Q: Which surface of the target, a DUF7665 domain-containing protein, does this 80-residue minibinder cover?

Target: MSDSEQTMSPGEARLRADLAGEAFMVGLQAEKWRNPLLEWPVLRIHVAVGDREFVRMRLLVDGYPSRAPGGQLWDDSSNSPQPVGKWPTGGTAGKVFRPDWSPPNQNAPYLPCDRAGLSTHPDWAHAIPDRAWNAARTIDFYLDEIYGELTDARLPTERAA

Starting design: MDVEVEEVTGEEANPVPPSRAGERRFYAIEVPRDATYEQIDEAQREAARQVGVSPGSVALVKRPSADPDLKRFAFLVRRR

Predicted starting complex, target first:
């Protein structure tokens, strides 16, 4: 009662509005992403991989929208970063989710829309501004960048139960 | 997981109204505090089915729960 009346930050309010926005909802209807779950400041969501598969992501969204979201490929069952052996591969996925891009950026997308990408490549903001995060972006912009890089990817073959 | 979907007001569901006009309905669900994320996914998809939308298409936002043994989530549905 008292926290919901007083404590919502402007960033949380902005993100909630974006999650109810038309562009985000079109992405849900098109199954580009699904099952968004917001427990501020963490947004969990599934993002499409290829035609019929989904990868789970955990997005840190504190400071939204002034700070870019910080995404990680995530294993919800262990509540920990997705092991490299289960990452999407194929298409451009390996250029984005890079095992050789070392630990503080582990599981993060190597993209100008992402917090880890921008922090390690601050020049991207003016070198490739059309793909870079800025305070005018919305969460659907971020998710569209991820989705686009996973369109031709696949997940590792599932073993029989 | 069986889940009970409760219709709520927009103020109860989300203190920031959606930017788009049009018909909107607001709902809440509660799950056990110790539910796994797989169980929450299942409840989320079931809630979507109960309100007549695609199983992955509702966005859950955590809200305070009156019962400390439960987590409460709200979502909205746009009707066209």

A: It covers an exposed strand edge and the loop leading into it, target residues N35 to E39, flanked by the target's R16 and R56. The binder's second strand pairs with that edge, backbone to backbone, while its second helix lies over the target's L37. Every structure and outcome here is computed rather than measured.

Q: With the start as the working design, how does a variant carrying L60S, V61D and F73L fare against it?

A: It is predicted to fare far worse. The binder's L60 and V61, on the pairing strand, rest against the target's L37 and L38 respectively, and F73, on the binder's third strand, covers target L37 and E39. The variant has no reliable placement. Loss of hydrophobic contact is a likely cause, though no single edit can be blamed.

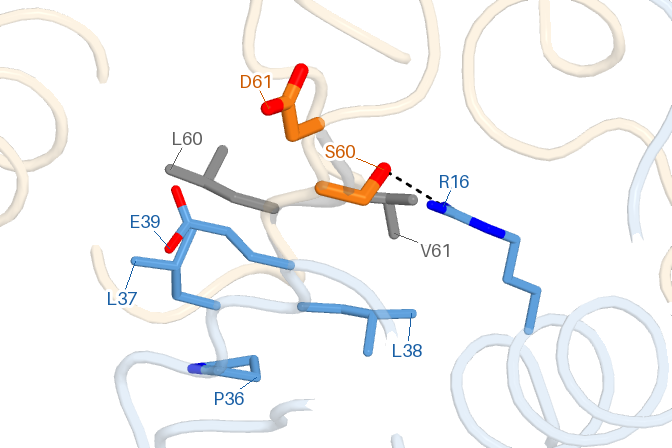
L60S and V61D near target R16 and P36 to E39, with old side chains gray, new ones orange and target residues blue. These views use one predicted model apiece and draw its polar contacts as dashes; a bond that most other predictions lack is treated as absent in the text.

Q: Do Q44G, F73I and R80M together impair binding?

A: Yes, predicted binding is severely impaired. Q44, on the binder's second helix, touches target N35 and hydrogen-bonds to the backbone of target P36, while the binder's terminal R80 has no lasting contact. No trustworthy complex emerges. Glycine may loosen the helix, and isoleucine may poorly replace the aromatic ring.

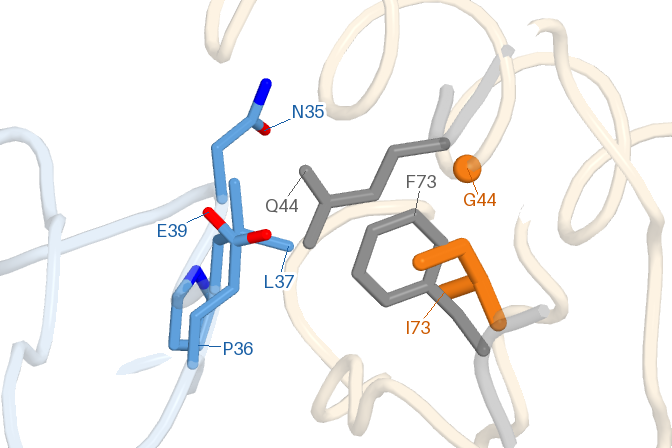
F73I and Q44G laid onto the earlier design's pose, near target N35, P36, L37 and E39.

Q: Does Q44H alone give the target a stronger partner than the working design?

A: No, a much weaker one in the prediction. Histidine still touches target N35 but loses the hydrogen bond to target P36. Its rigid ring may fit poorly here, so the missing bond need not be the cause.

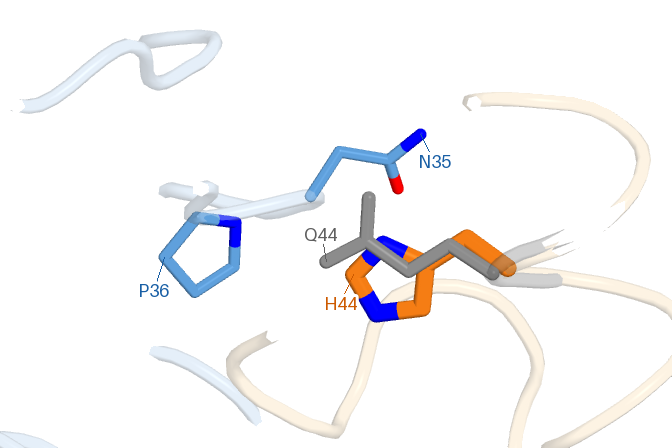
Q44H beside target N35 and P36.

Q: Can a variant with D41T, Q44L and A59T out-bind the working design?

A: No, it is predicted to fall far short. The edits remove the salt bridge from the binder's helical D41 to target R56, put a nonpolar group beside target N35, and enlarge a loop alanine resting on target P36. Any of these could hurt, and the new contacts are too uncertain to read.

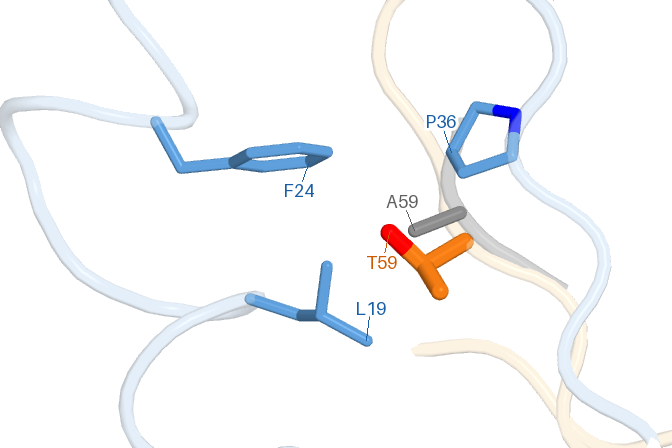
A59T with target L19, F24 and P36.

Q: In which direction does V61E shift affinity?

A: Downward; predicted affinity drops sharply. Glutamate keeps valine's contacts with target R16 and L38, and even adds a salt bridge to that arginine. Partly burying a charge beside a leucine probably costs more than the bridge repays, and valine is also better suited to a strand.

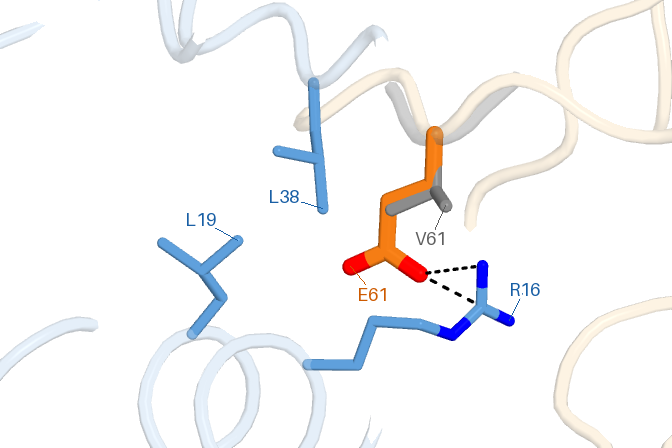
V61E with target R16, L19 and L38.

Q: How does the variant with Y37W, P55Q and V58I fare?

A: Far worse, by prediction. Y37, on the binder's second helix, nestles against target L37, R44 and D76 and hydrogen-bonds to target E39, whereas the two loop positions only graze the target. Tryptophan may be too bulky, but with three edits and no dependable pose, that remains a guess.

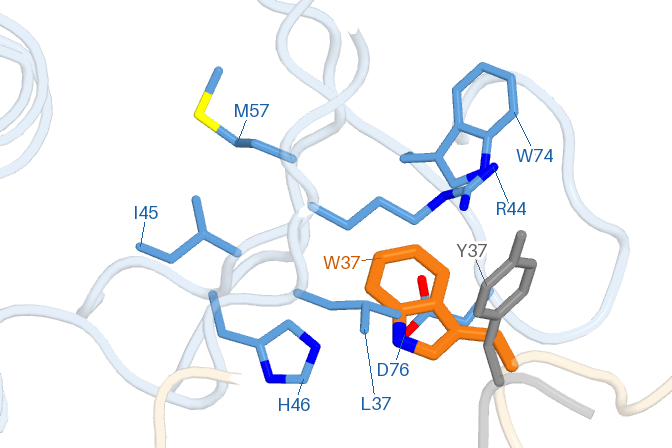
Y37W among target residues including L37, R44, H46 and D76.

Q: Does K62V impair binding?

A: Yes, modelled binding suffers greatly. Valine keeps this strand position's backbone pairing with target L38, but loses the salt bridge to target E39 and a backbone hydrogen bond to target R16. The binder's P15 and F73 also lose touch with target M8 and E39, respectively. A long, positive side chain seems to suit the neighboring glutamate.

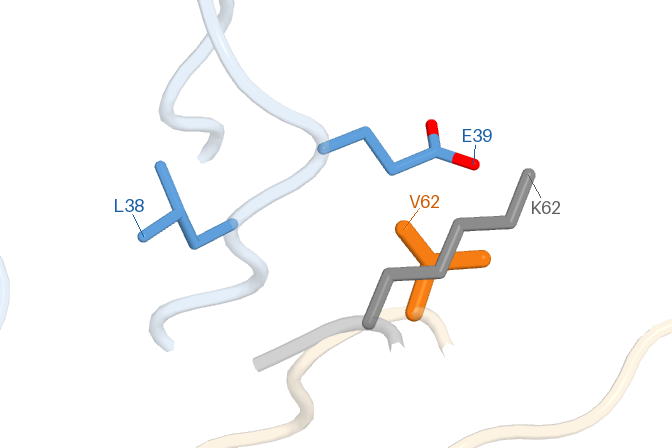
K62V beside target L38 and E39.

Q: Does S54L give the target a stronger partner?

A: Yes, a stronger one is predicted, and it becomes the working design. Serine in this binder loop hardly reaches target E31, while leucine lies against both Q29 and E31 of the target. Those polar side chains have hydrocarbon stems that leucine can cover, which plausibly outweighs the lost packing between binder E38 and target S77.

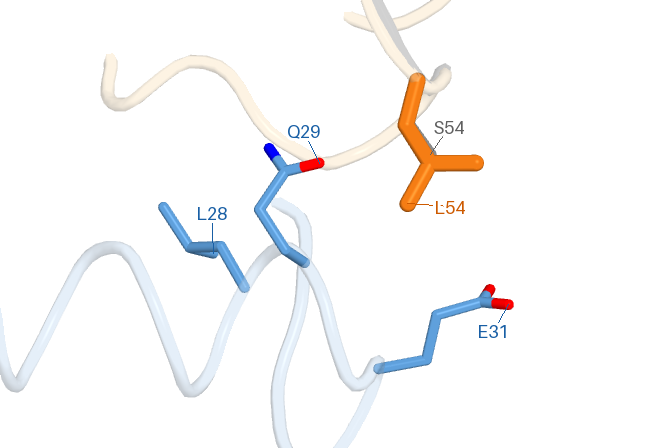
S54L with target L28, Q29 and E31.

Q: Can adding L60P out-bind this new working design?

A: No, its computed binding falls far short. The binder's L60 makes backbone hydrogen bonds with target P36 and L38 and leans on target L37, and the variant cannot be placed with confidence. Proline has no backbone NH to donate, so it probably breaks the strand pairing.

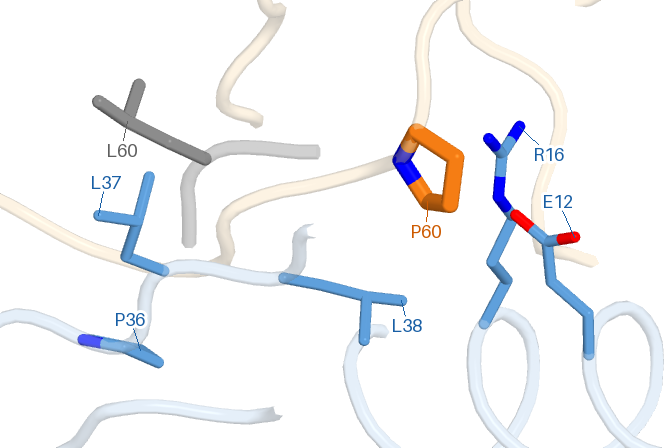
L60P laid onto the earlier design's pose, near target P36, L37 and L38.

Q: Which way do I40M, D41N and G56S move affinity?

A: Steeply downward, the prediction says. On the binder's helix, I40 touches target L37, and D41 bonds with target N35, H46 and R56. The binder's loop residue G56 pairs with the backbone of target N35. The variant's pose is unresolved. Neutralizing the aspartate or restricting the glycine's backbone could each be costly, but the effects cannot be separated.

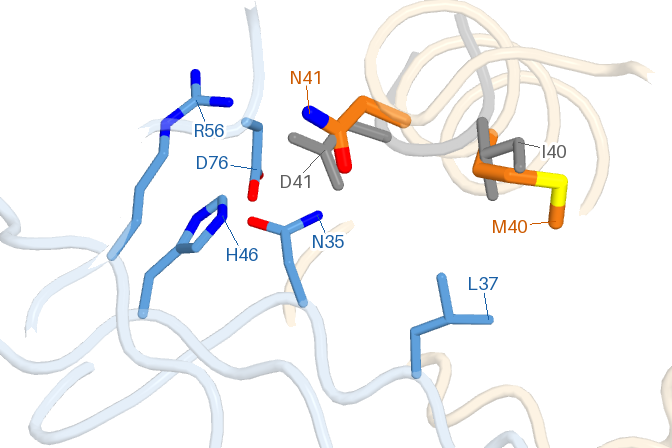
D41N and I40M with target N35, L37, H46, R56 and D76.

Q: How does S57Q fare against the working design?

A: It is expected to bind far worse. Both serine and glutamine at this loop position merely brush target L28 and Q29. Elsewhere, binder D41 loses its hydrogen bonds to target N35 and H46, while binder Q44 gains one to that asparagine. The interface may shift subtly, but the local contacts do not explain the drop.

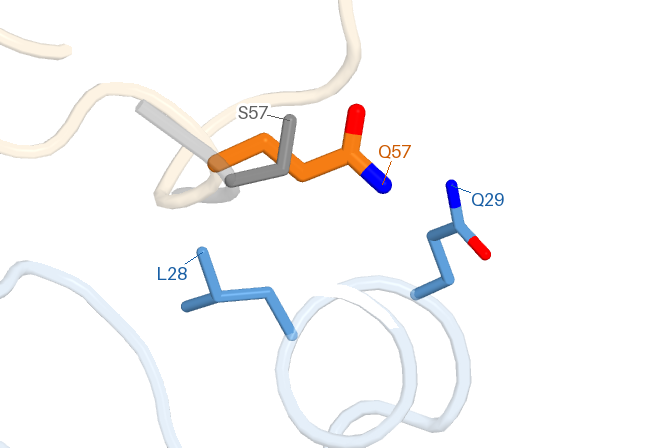
S57Q beside target L28 and Q29.

Q: Does S57W impair binding?

A: Yes, heavily, according to the prediction. Tryptophan gains a hydrogen bond to the backbone of target L28 and settles against target Q29, yet binder D41 loses the same two bonds. Larger residues here may disturb the seating of the helix, whatever they gain locally.

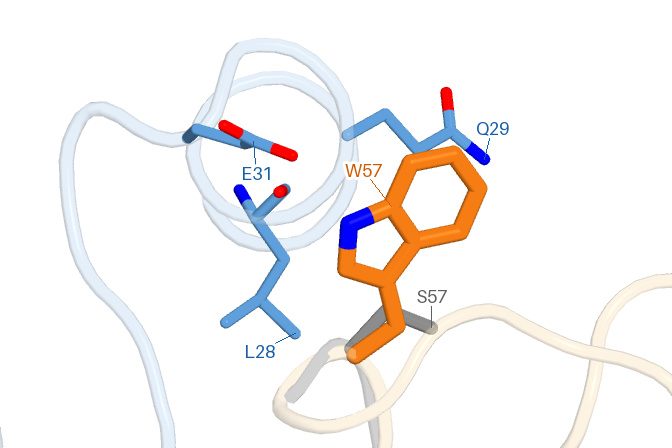
S57W with target L28, Q29 and E31.

Q: Does Q44I make a stronger partner for the target?

A: No, a far weaker one is predicted. Glutamine's contacts with target N35 and P36 give way to an uncertain pose. A branched, nonpolar side chain probably sits badly against this polar stretch of the target.

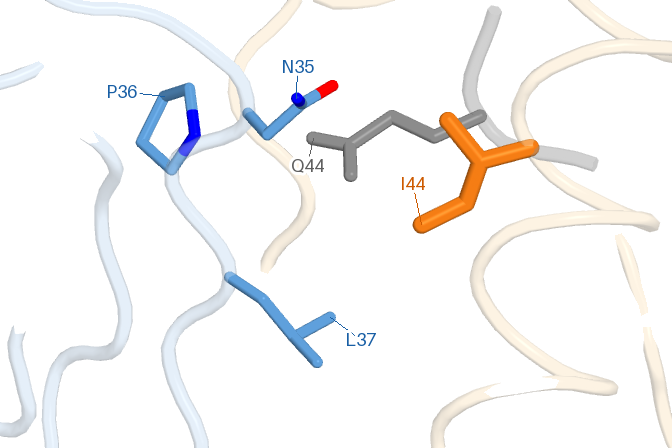
Q44I near target N35, P36 and L37.

Q: Can the variant with P15Q, Q44N and R45E out-bind the working design?

A: Yes, it is predicted to, and all three edits are carried forward. The binder's helical R45 sits near target R34, a like charge. Glutamate removes that repulsion and both touches and hydrogen-bonds to target N35. Meanwhile the binder's shorter N44 only skims target N35 and P36, and its loop residue 15 gives up target M8 for a faint contact with target R16. The charge reversal is an appealing explanation, but no variant isolates it.

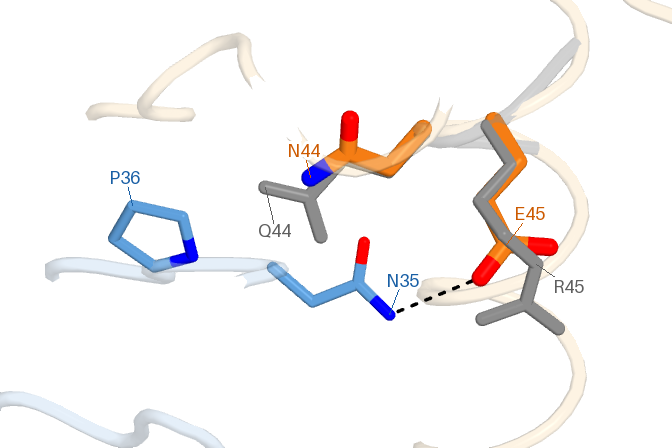
Q44N and R45E beside target N35 and P36.

Q: In which direction do E45D, V58L and L60K shift affinity?

A: Downward; predicted affinity drops. The shorter aspartate loses glutamate's hydrogen bond to target N35, and binder position 58 stays marginal. Lysine preserves the strand pairing and the contact with target L37, adding a bond to the backbone of target P36. Elsewhere, binder K71 loses its salt bridge to target E39. The lost polar contacts may be responsible, though the edits are confounded.

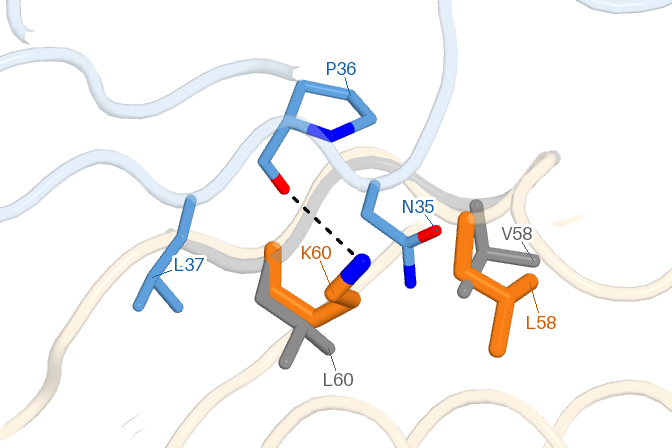
L60K and V58L with target N35, P36 and L37.

Q: How does R24F fare against the working design?

A: It fares better in the prediction and is kept. Arginine, on the binder's first strand, scarcely meets the target's helical A20, whereas phenylalanine rests on it. Binder Q15 also gains a hydrogen bond to the backbone of target R16. A flat, nonpolar ring likely covers alanine's methyl group better than a flexible, charged chain does.

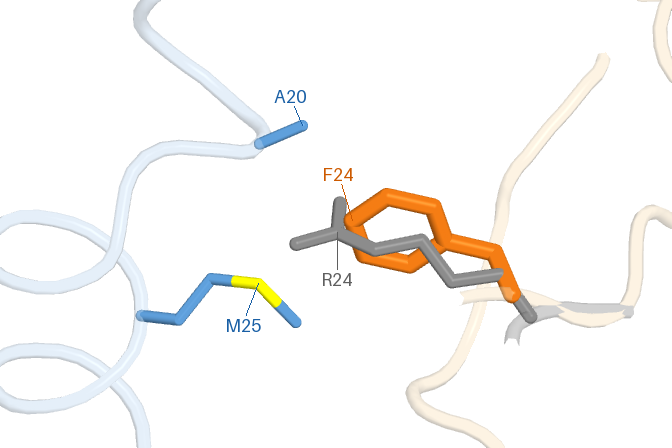
R24F near target A20 and M25.

Q: Which design comes out best overall?

A: The one carrying P15Q, R24F, Q44N, R45E and S54L, which has a confidently modelled interface and is predicted to bind far better than the start.

Its sequence: MDVEVEEVTGEEANQVPPSRAGEFRFYAIEVPRDATYEQIDEANEEAARQVGVLPGSVALVKRPSADPDLKRFAFLVRRR

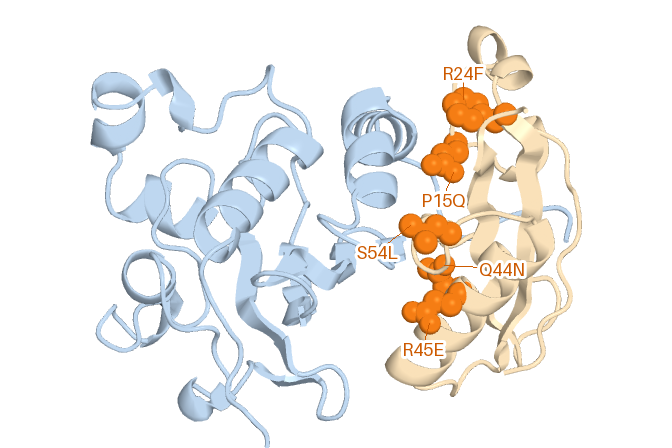
The whole final complex, with the target pale blue, the binder pale orange and side chains that differ from the start as orange spheres.

Q: What does this target want from a binder?

A: The predictions favor an intact strand pairing through binder positions 60 and 62, with hydrophobic side chains such as the binder's Y37, I40, L60, V61 and F73 around target L37 and L38. Matching charges surround that core: binder K62 and K71 face target E39, and binder D41 faces target R56. Glutamate at binder position 45 with asparagine at 44 also appears suitable, though it succeeds only as part of a combination. At the rim, the predictions reward nonpolar cover, with leucine at binder position 54 and phenylalanine at 24.

On the binder, they disfavor proline in the pairing strand, an acid at 61, valine at 62, histidine or isoleucine at 44, and large residues at 57. They also caution against trusting a new salt bridge or hydrogen bond by itself, since either can appear while predicted binding falls.